The target is the CXXX repeat peptide modification system protein from Eubacteriales.

Target sequence: MMNHIKVGKVTVAEKNFMLPIYNRRASLEELILTVSEKVHPDLYGKINNDLASTRIEYDNWWQKMQQKYSWKVNQNGYWIMDFNTCEVMLNEECEQANV

Starting antibody Fv, numbered sequentially along each chain: VH: QVQLVQSGGGVVQPRRSLRLSCAASGFTFSDYEMHWVRQAPGKGLEWVAVISDKLGLKYYADSVKGRFTVSRDNSKNTLYLQMNSLRAEDTSVYYCARGTGGGGGGGPPLRFFRTWGQGTLVTVSS VL: QPVLTQPPSASGSPGQRVTISCSGSSSDVGTLFINWYQQLPGTAPKLLIYSNNNRASGVPDRFSGSKSGTSASLAISGLQSEDEAVYYCAAPLLSISDGWVFGGGTKLTVL

A model of the two together, with the target as the first chain:
Amino acid sequence: MMNHIKVGKVTVAEKNFMLPIYNRRASLEELILTVSEKVHPDLYGKINNDLASTRIEYDNWWQKMQQKYSWKVNQNGYWIMDFNTCEVMLNEECEQANV
Amino acid sequence: QVQLVQSGGGVVQPRRSLRLSCAASGFTFSDYEMHWVRQAPGKGLEWVAVISDKLGLKYYADSVKGRFTVSRDNSKNTLYLQMNSLRAEDTSVYYCARGTGGGGGGGPPLRFFRTWGQGTLVTVSS
Amino acid sequence: QPVLTQPPSASGSPGQRVTISCSGSSSDVGTLFINWYQQLPGTAPKLLIYSNNNRASGVPDRFSGSKSGTSASLAISGLQSEDEAVYYCAAPLLSISDGWVFGGGTKLTVL
């Protein structure tokens, strides 16, 4: 069971910067699964390179946000952002009672 | 309680195959990237492979690319490593590990191996 | 690709403070997030420190992590015999396809 804890918000401008990066990553991840590296090695290579670059942009944005806001972190969770509210949530696993 | 319980190791001759299993419990398996990390006898840790949580995208260390295949079955909460064309240098204890979740949300600050299996010894010997 | 270098061994007496270094090979290491793993004899590694300086759940506060520039450090105060283990620093690389870099490990002996 997951707990959802609001840890903060980003500005609309910060969200607007990330949104196209997020969408591009999602699209490339779906696209690469439809292309065989054996059959179309040049196309696969191009998609893979674009995906790698986009992931770097994705990670750089999160790193900048962590540096700016210093949100709570947790070993059992991860951050997600709501693009409608600009809220950042820590999703974490609930610990099992009485092991 | 979060657990990763491994099986499938053993002694195998070079150029043969072996499949490792890692059964997960106590967490939402499908939300997390899952990794394989190995340790040759008396040596340090070496990352081997990852399978992503959303679309099952797979990535490998250069040393195993083309020979090893990582996979998962979310209905059985189980991670697998298919090891083909085994070599003596693949001799290691193999660990499965739980990585980050939610498609890597939070980026590098939240990427670490949160949970480790007990390890499975694979010995590749003539 | 960055390299993380650790001393192969370290030692201390019970109650003392010991520090284990993790030095990066290039300026790129300055942007990495270091995690530390403890491996007790005959066991799997265990997460000790994540994101440079955050203790994992259940880890005593006598363990602390820090990072300055391209160097990271694990400090253990009030050293106890059960701290005898191998300690690894590690970092995720920016691209998931590049994986992880691990230090070579430091074998800590409690005298």

The structures and effects on binding described here are a model's predictions, presumably sensible but not measured.

## Mutant 1

Problem: Heavy-chain D31 in CDR-H1 hydrogen-bonds to target Y78 and lies near target E93. Light-chain S57 in CDR-L2 bonds through its backbone to target Q75. What do D31N and S57N do together?

Solution: The pair is expected to help and becomes the baseline. N31 only grazes target M2 and Y78, while N57 keeps the backbone bond and also rests against Q75. Removing a negative charge beside E93 may relieve repulsion, but neither mutation is tested alone.

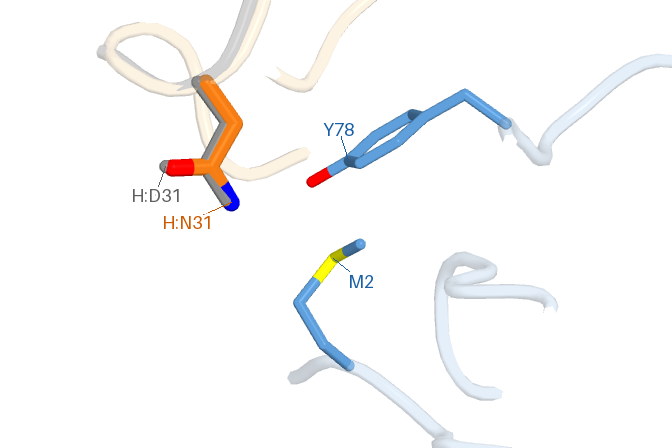
Heavy-chain D31N near target M2 and Y78, with the old side chain gray, the new one orange and target residues blue. Each close-up shows one of several predicted models, with close polar atoms joined by dashes; a bond that most other predictions lack is treated as absent in the text.

## Mutant 2

Problem: Heavy-chain G106, in the glycine stretch of CDR-H3, brushes target W62 and W79. How does G106Q fare?

Solution: It is expected to hurt. Q106 lies against target Y78 and bonds to the W79 backbone, but heavy-chain G103 loses its bond to target R25. The loop may need glycine's flexibility more than these contacts.

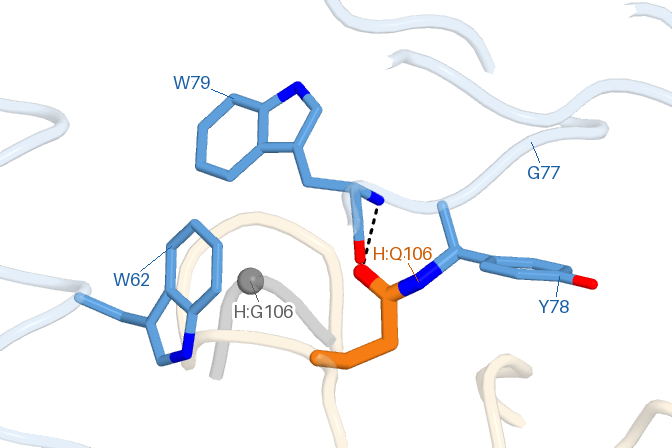
Heavy-chain G106Q with target W62, Y78 and W79.

## Mutant 3

Problem: In CDR-H3, heavy-chain F112 rests on target Q75, and heavy-chain R114 hydrogen-bonds to the backbone of target Q75 and G77. What follows from F112L with R114D?

Solution: The pair is expected to hurt badly. L112 still meets Q75, but D114 makes neither bond and the antibody shifts. Aspartate cannot donate hydrogen bonds as arginine does, though this mutant cannot apportion the blame.

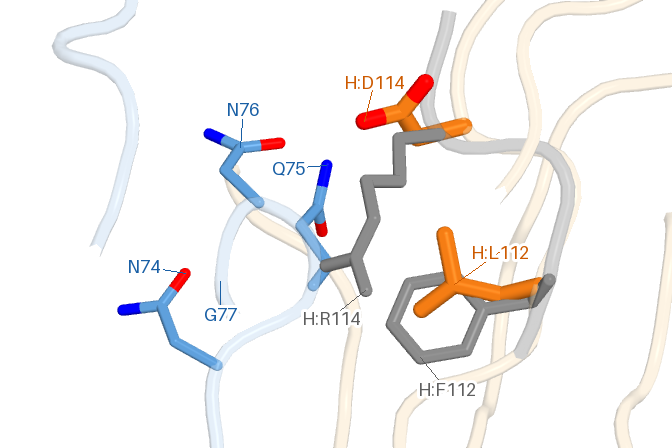
Heavy-chain F112L and R114D beside target N74 to G77.

## Mutant 4

Problem: Heavy-chain R111 in CDR-H3 forms a salt bridge with D59 on a target helix. What happens with R111G?

Solution: Losing this side chain is expected to hurt. G111 only skims target Q75, the pose moves, and heavy-chain P108 leaves D59. The charge pair probably helps position the loop.

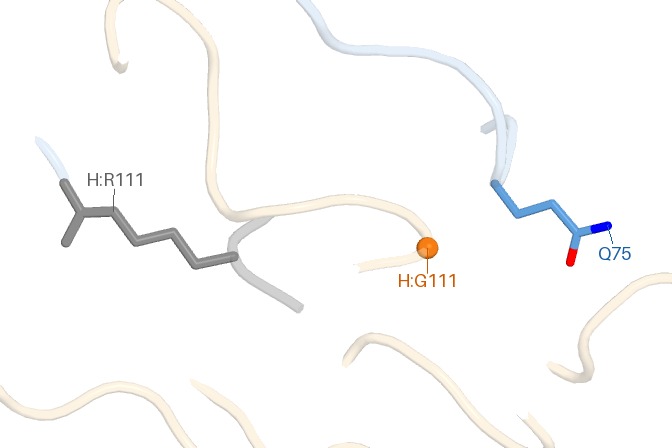
Heavy-chain R111G near target Q75, with the old binder laid onto the new pose.

## Mutant 5

Problem: Heavy-chain L110 in CDR-H3 nestles against target V73, Y78 and W79. What is the effect of L110I?

Solution: This small change is expected to hurt a great deal. I110 retains only V73, and the shifted pose costs CDR-H1 contacts with target Y78 and E93. Isoleucine is equally hydrophobic but branches nearer the backbone, so shape seems decisive.

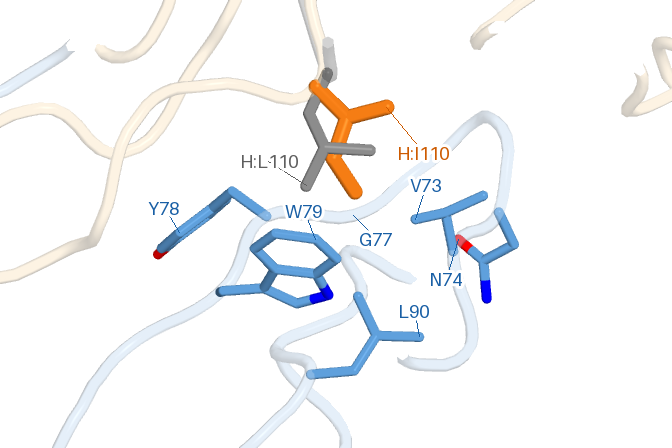
Heavy-chain L110I among target V73, Y78 and W79.

## Mutant 6

Problem: Light-chain L32 in CDR-L1 has no lasting contact with the target. What does L32N do?

Solution: The mutation is expected to help and joins the baseline. N32 settles against target Q63, and light-chain S97 replaces I96 at target R55, adding a hydrogen bond. A small amide plausibly suits this polar helix face better than leucine.

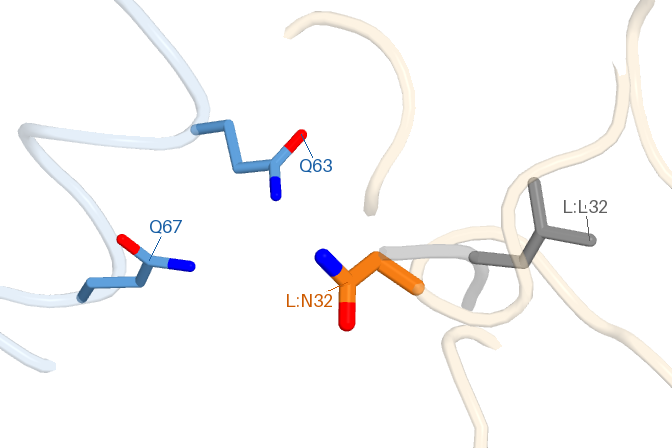
Light-chain L32N near target Q63 and Q67.

## Mutant 7

Problem: Light-chain N57 bonds through its backbone to target Q75, and light-chain S97 in CDR-L3 hydrogen-bonds to target R55. What comes of the reversion N57S together with S97P?

Solution: Together they are expected to hurt severely. S57 keeps the backbone bond. P97 touches target A52, R55 and I56 without the hydrogen bond, and the pose shifts, breaking CDR-H1 contacts with target E93. Proline may distort CDR-L3, but its share is not isolated.

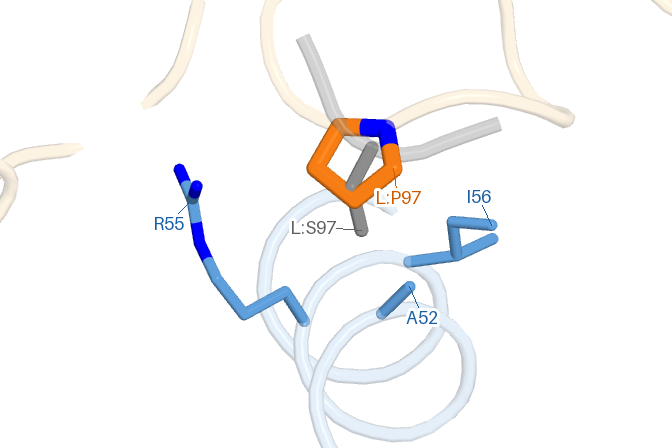
Light-chain S97P with target A52, R55 and I56, the old binder laid onto the new pose.

## Mutant 8

Problem: Heavy-chain L110 contacts target V73, Y78 and W79, while light-chain L94 in CDR-L3 grazes target I56 and D59. How does L110I fare alongside L94I?

Solution: This combination is expected to hurt greatly. The antibody moves, I110 holds no stable contact, and I94 remains peripheral. Given mutant 5, L110I is the likelier cause.

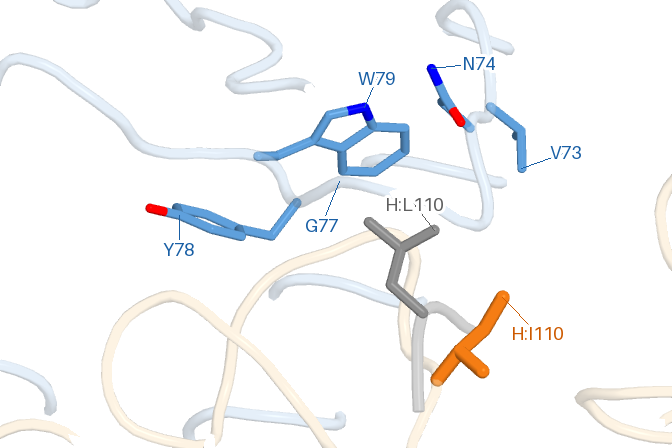
Heavy-chain L110I with target V73, Y78 and W79.

## Mutant 9

Problem: Heavy-chain R111 pairs with target D59, and heavy-chain R114 bonds to the backbone of target Q75 and G77. What do R111L and R114Y do?

Solution: The exchange is expected to hurt. Both new side chains lean on Q75 in an altered pose, without the arginines' salt bridge and hydrogen bonds. Packing apparently does not replace those polar links, though the two effects cannot be separated.

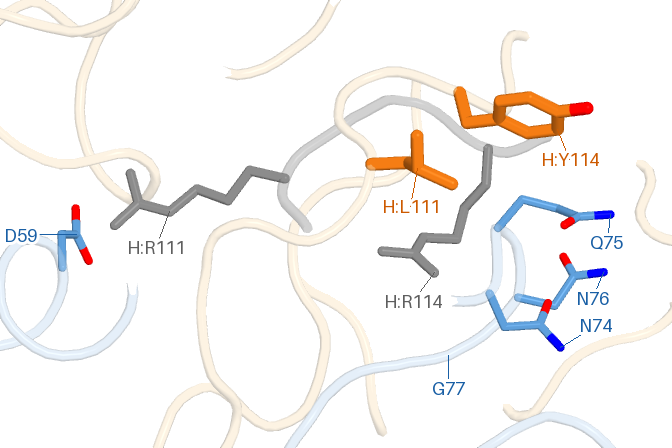
Heavy-chain R111L and R114Y with target D59, Q75 and G77.

## Mutant 10

Problem: Heavy-chain L110 sits against target V73, Y78 and W79. What does L110P bring?

Solution: Proline here is expected to hurt badly. P110 reaches only V73, the pose changes, and heavy-chain P108 and P109 leave target D59 and Q66. Like isoleucine, proline seems unable to reach the two aromatic residues.

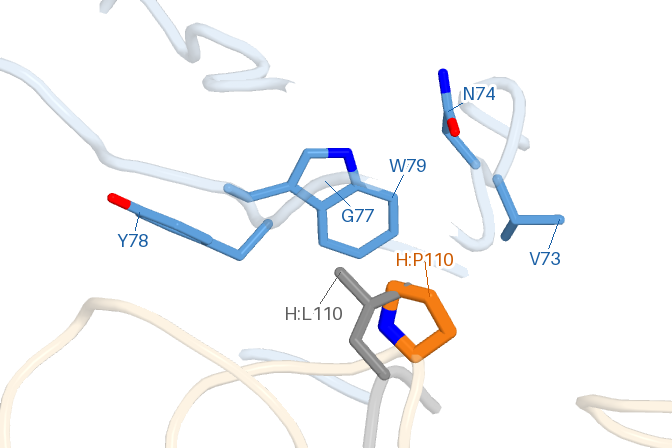
Heavy-chain L110P among target V73, Y78 and W79.

## Mutant 11

Problem: Heavy-chain P109 in CDR-H3 rests on Q66 of a target helix. What is the effect of P109L?

Solution: Leucine is expected to help, and this mutant becomes the baseline. L109 keeps Q66 and also reaches target W79, probably burying more hydrophobic surface. At target R55, light-chain I96 takes over again from S97.

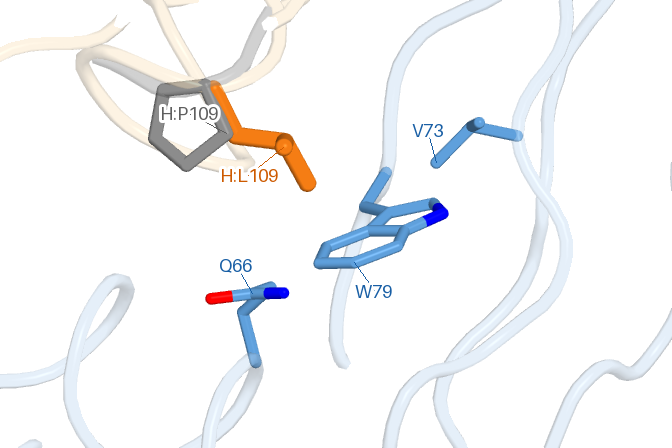
Heavy-chain P109L with target Q66, V73 and W79.

## Mutant 12

Problem: Heavy-chain G101 in CDR-H3 lightly touches target Y78. How does G101N compare?

Solution: The added side chain is expected to hurt. N101 presses on Y78, but the pose shifts and heavy-chain N31 and Y32 lose hydrogen bonds to target Y78 and N76, respectively. Asparagine may crowd a spot that CDR-H1 already uses.

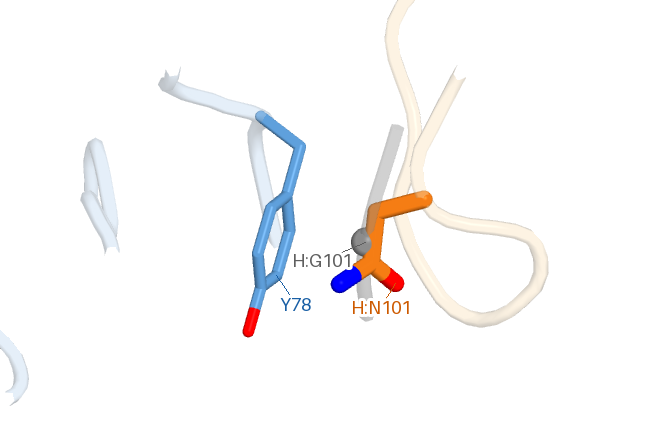
Heavy-chain G101N beside target Y78.

## Mutant 13

Problem: Heavy-chain G104 in CDR-H3 skims target Y58 and W62, and light-chain F33 in CDR-L1 lies against target Q63. What results from G104R with F33L?

Solution: The two are expected to hurt substantially. R104 gains a salt bridge with target E29, contacts with Y22 and A26, and a backbone bond to Y58, while L33 loses hold of the target. Either the lost aromatic contact or the lost glycine could outweigh those gains.

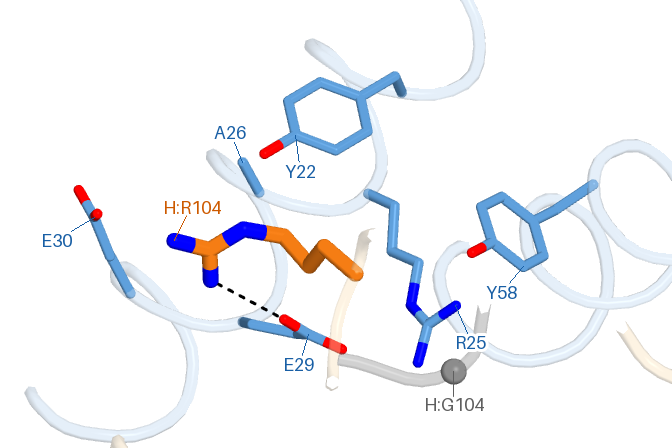
Heavy-chain G104R with target Y22, A26, E29 and Y58, the old binder laid onto the new pose.

## Mutant 14

Problem: Heavy-chain F112 lies against Q75 in a target loop. What does F112L do alone?

Solution: By itself it is expected to hurt a great deal. L112 hardly reaches Q75, and light-chain I96 leaves target R55. The broad ring may support both Q75 and its own loop, but the contact changes seem too modest to explain so large an effect.

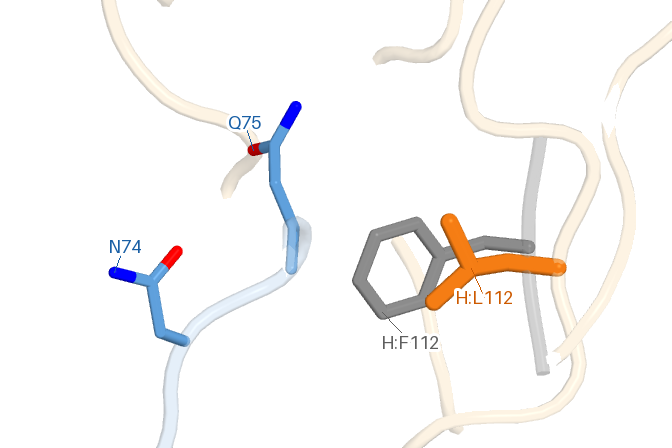
Heavy-chain F112L beside target N74 and Q75.

## Mutant 15

Problem: Heavy-chain R114 hydrogen-bonds to the backbone of target Q75 and G77. What does R114D do alone?

Solution: This mutation is expected to hurt severely. D114 touches Q75 without either bond, the pose moves, and CDR-H1 loses contacts with target N76, Y78 and E93. Tyrosine also lacked these bonds in mutant 9, and aspartate's charge may additionally repel the backbone carbonyls. Each half of mutant 3 thus appears damaging on its own.

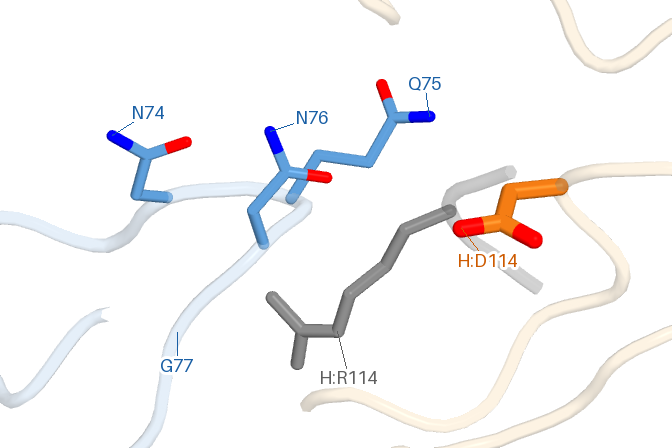
Heavy-chain R114D beside target N74 to G77.

## What the target wants

The best design is mutant 11, carrying heavy-chain D31N and P109L and light-chain L32N and S57N. It is predicted to bind far better than the starting antibody.

Final sequence: VH: QVQLVQSGGGVVQPRRSLRLSCAASGFTFSNYEMHWVRQAPGKGLEWVAVISDKLGLKYYADSVKGRFTVSRDNSKNTLYLQMNSLRAEDTSVYYCARGTGGGGGGGPLLRFFRTWGQGTLVTVSS VL: QPVLTQPPSASGSPGQRVTISCSGSSSDVGTNFINWYQQLPGTAPKLLIYSNNNRANGVPDRFSGSKSGTSASLAISGLQSEDEAVYYCAAPLLSISDGWVFGGGTKLTVL

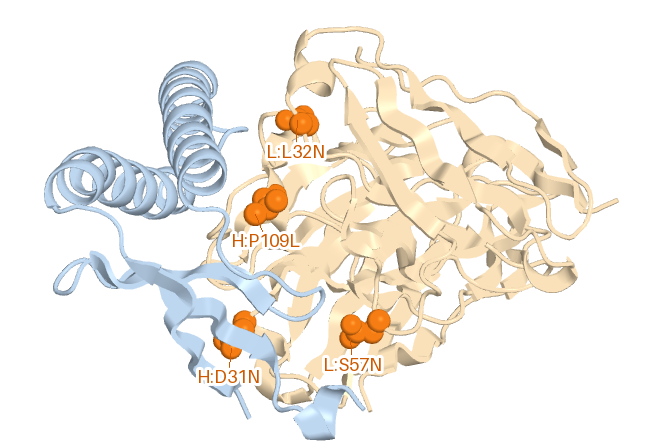
The final complex, with the target pale blue, the binder pale orange and side chains that differ from the start as orange spheres.

The predictions favor a CDR-H3 that grips the target from V73 to W79. That means leucine at heavy-chain 110 against V73, Y78 and W79, leucine at 109 spanning Q66 and W79, and phenylalanine at 112 on Q75. Arginine is preferred at heavy-chain 111 for target D59, and at 114 for the backbone of Q75 and G77.

Around this core, the predictions favor asparagine at light-chain 32 beside target Q63 and, as a pair, at heavy-chain 31 and light-chain 57. Heavy-chain F27, T28 and Y32 meet target E93, and heavy-chain L55 and L57 cover target E29 and L33, though none of these is varied.

The changes to avoid are isoleucine or proline at heavy-chain 110, leucine at 112, removal of either arginine, and the side chains tried in place of glycines 101 and 106. A new local contact seems to be worth little when it disturbs those that already hold the antibody in place.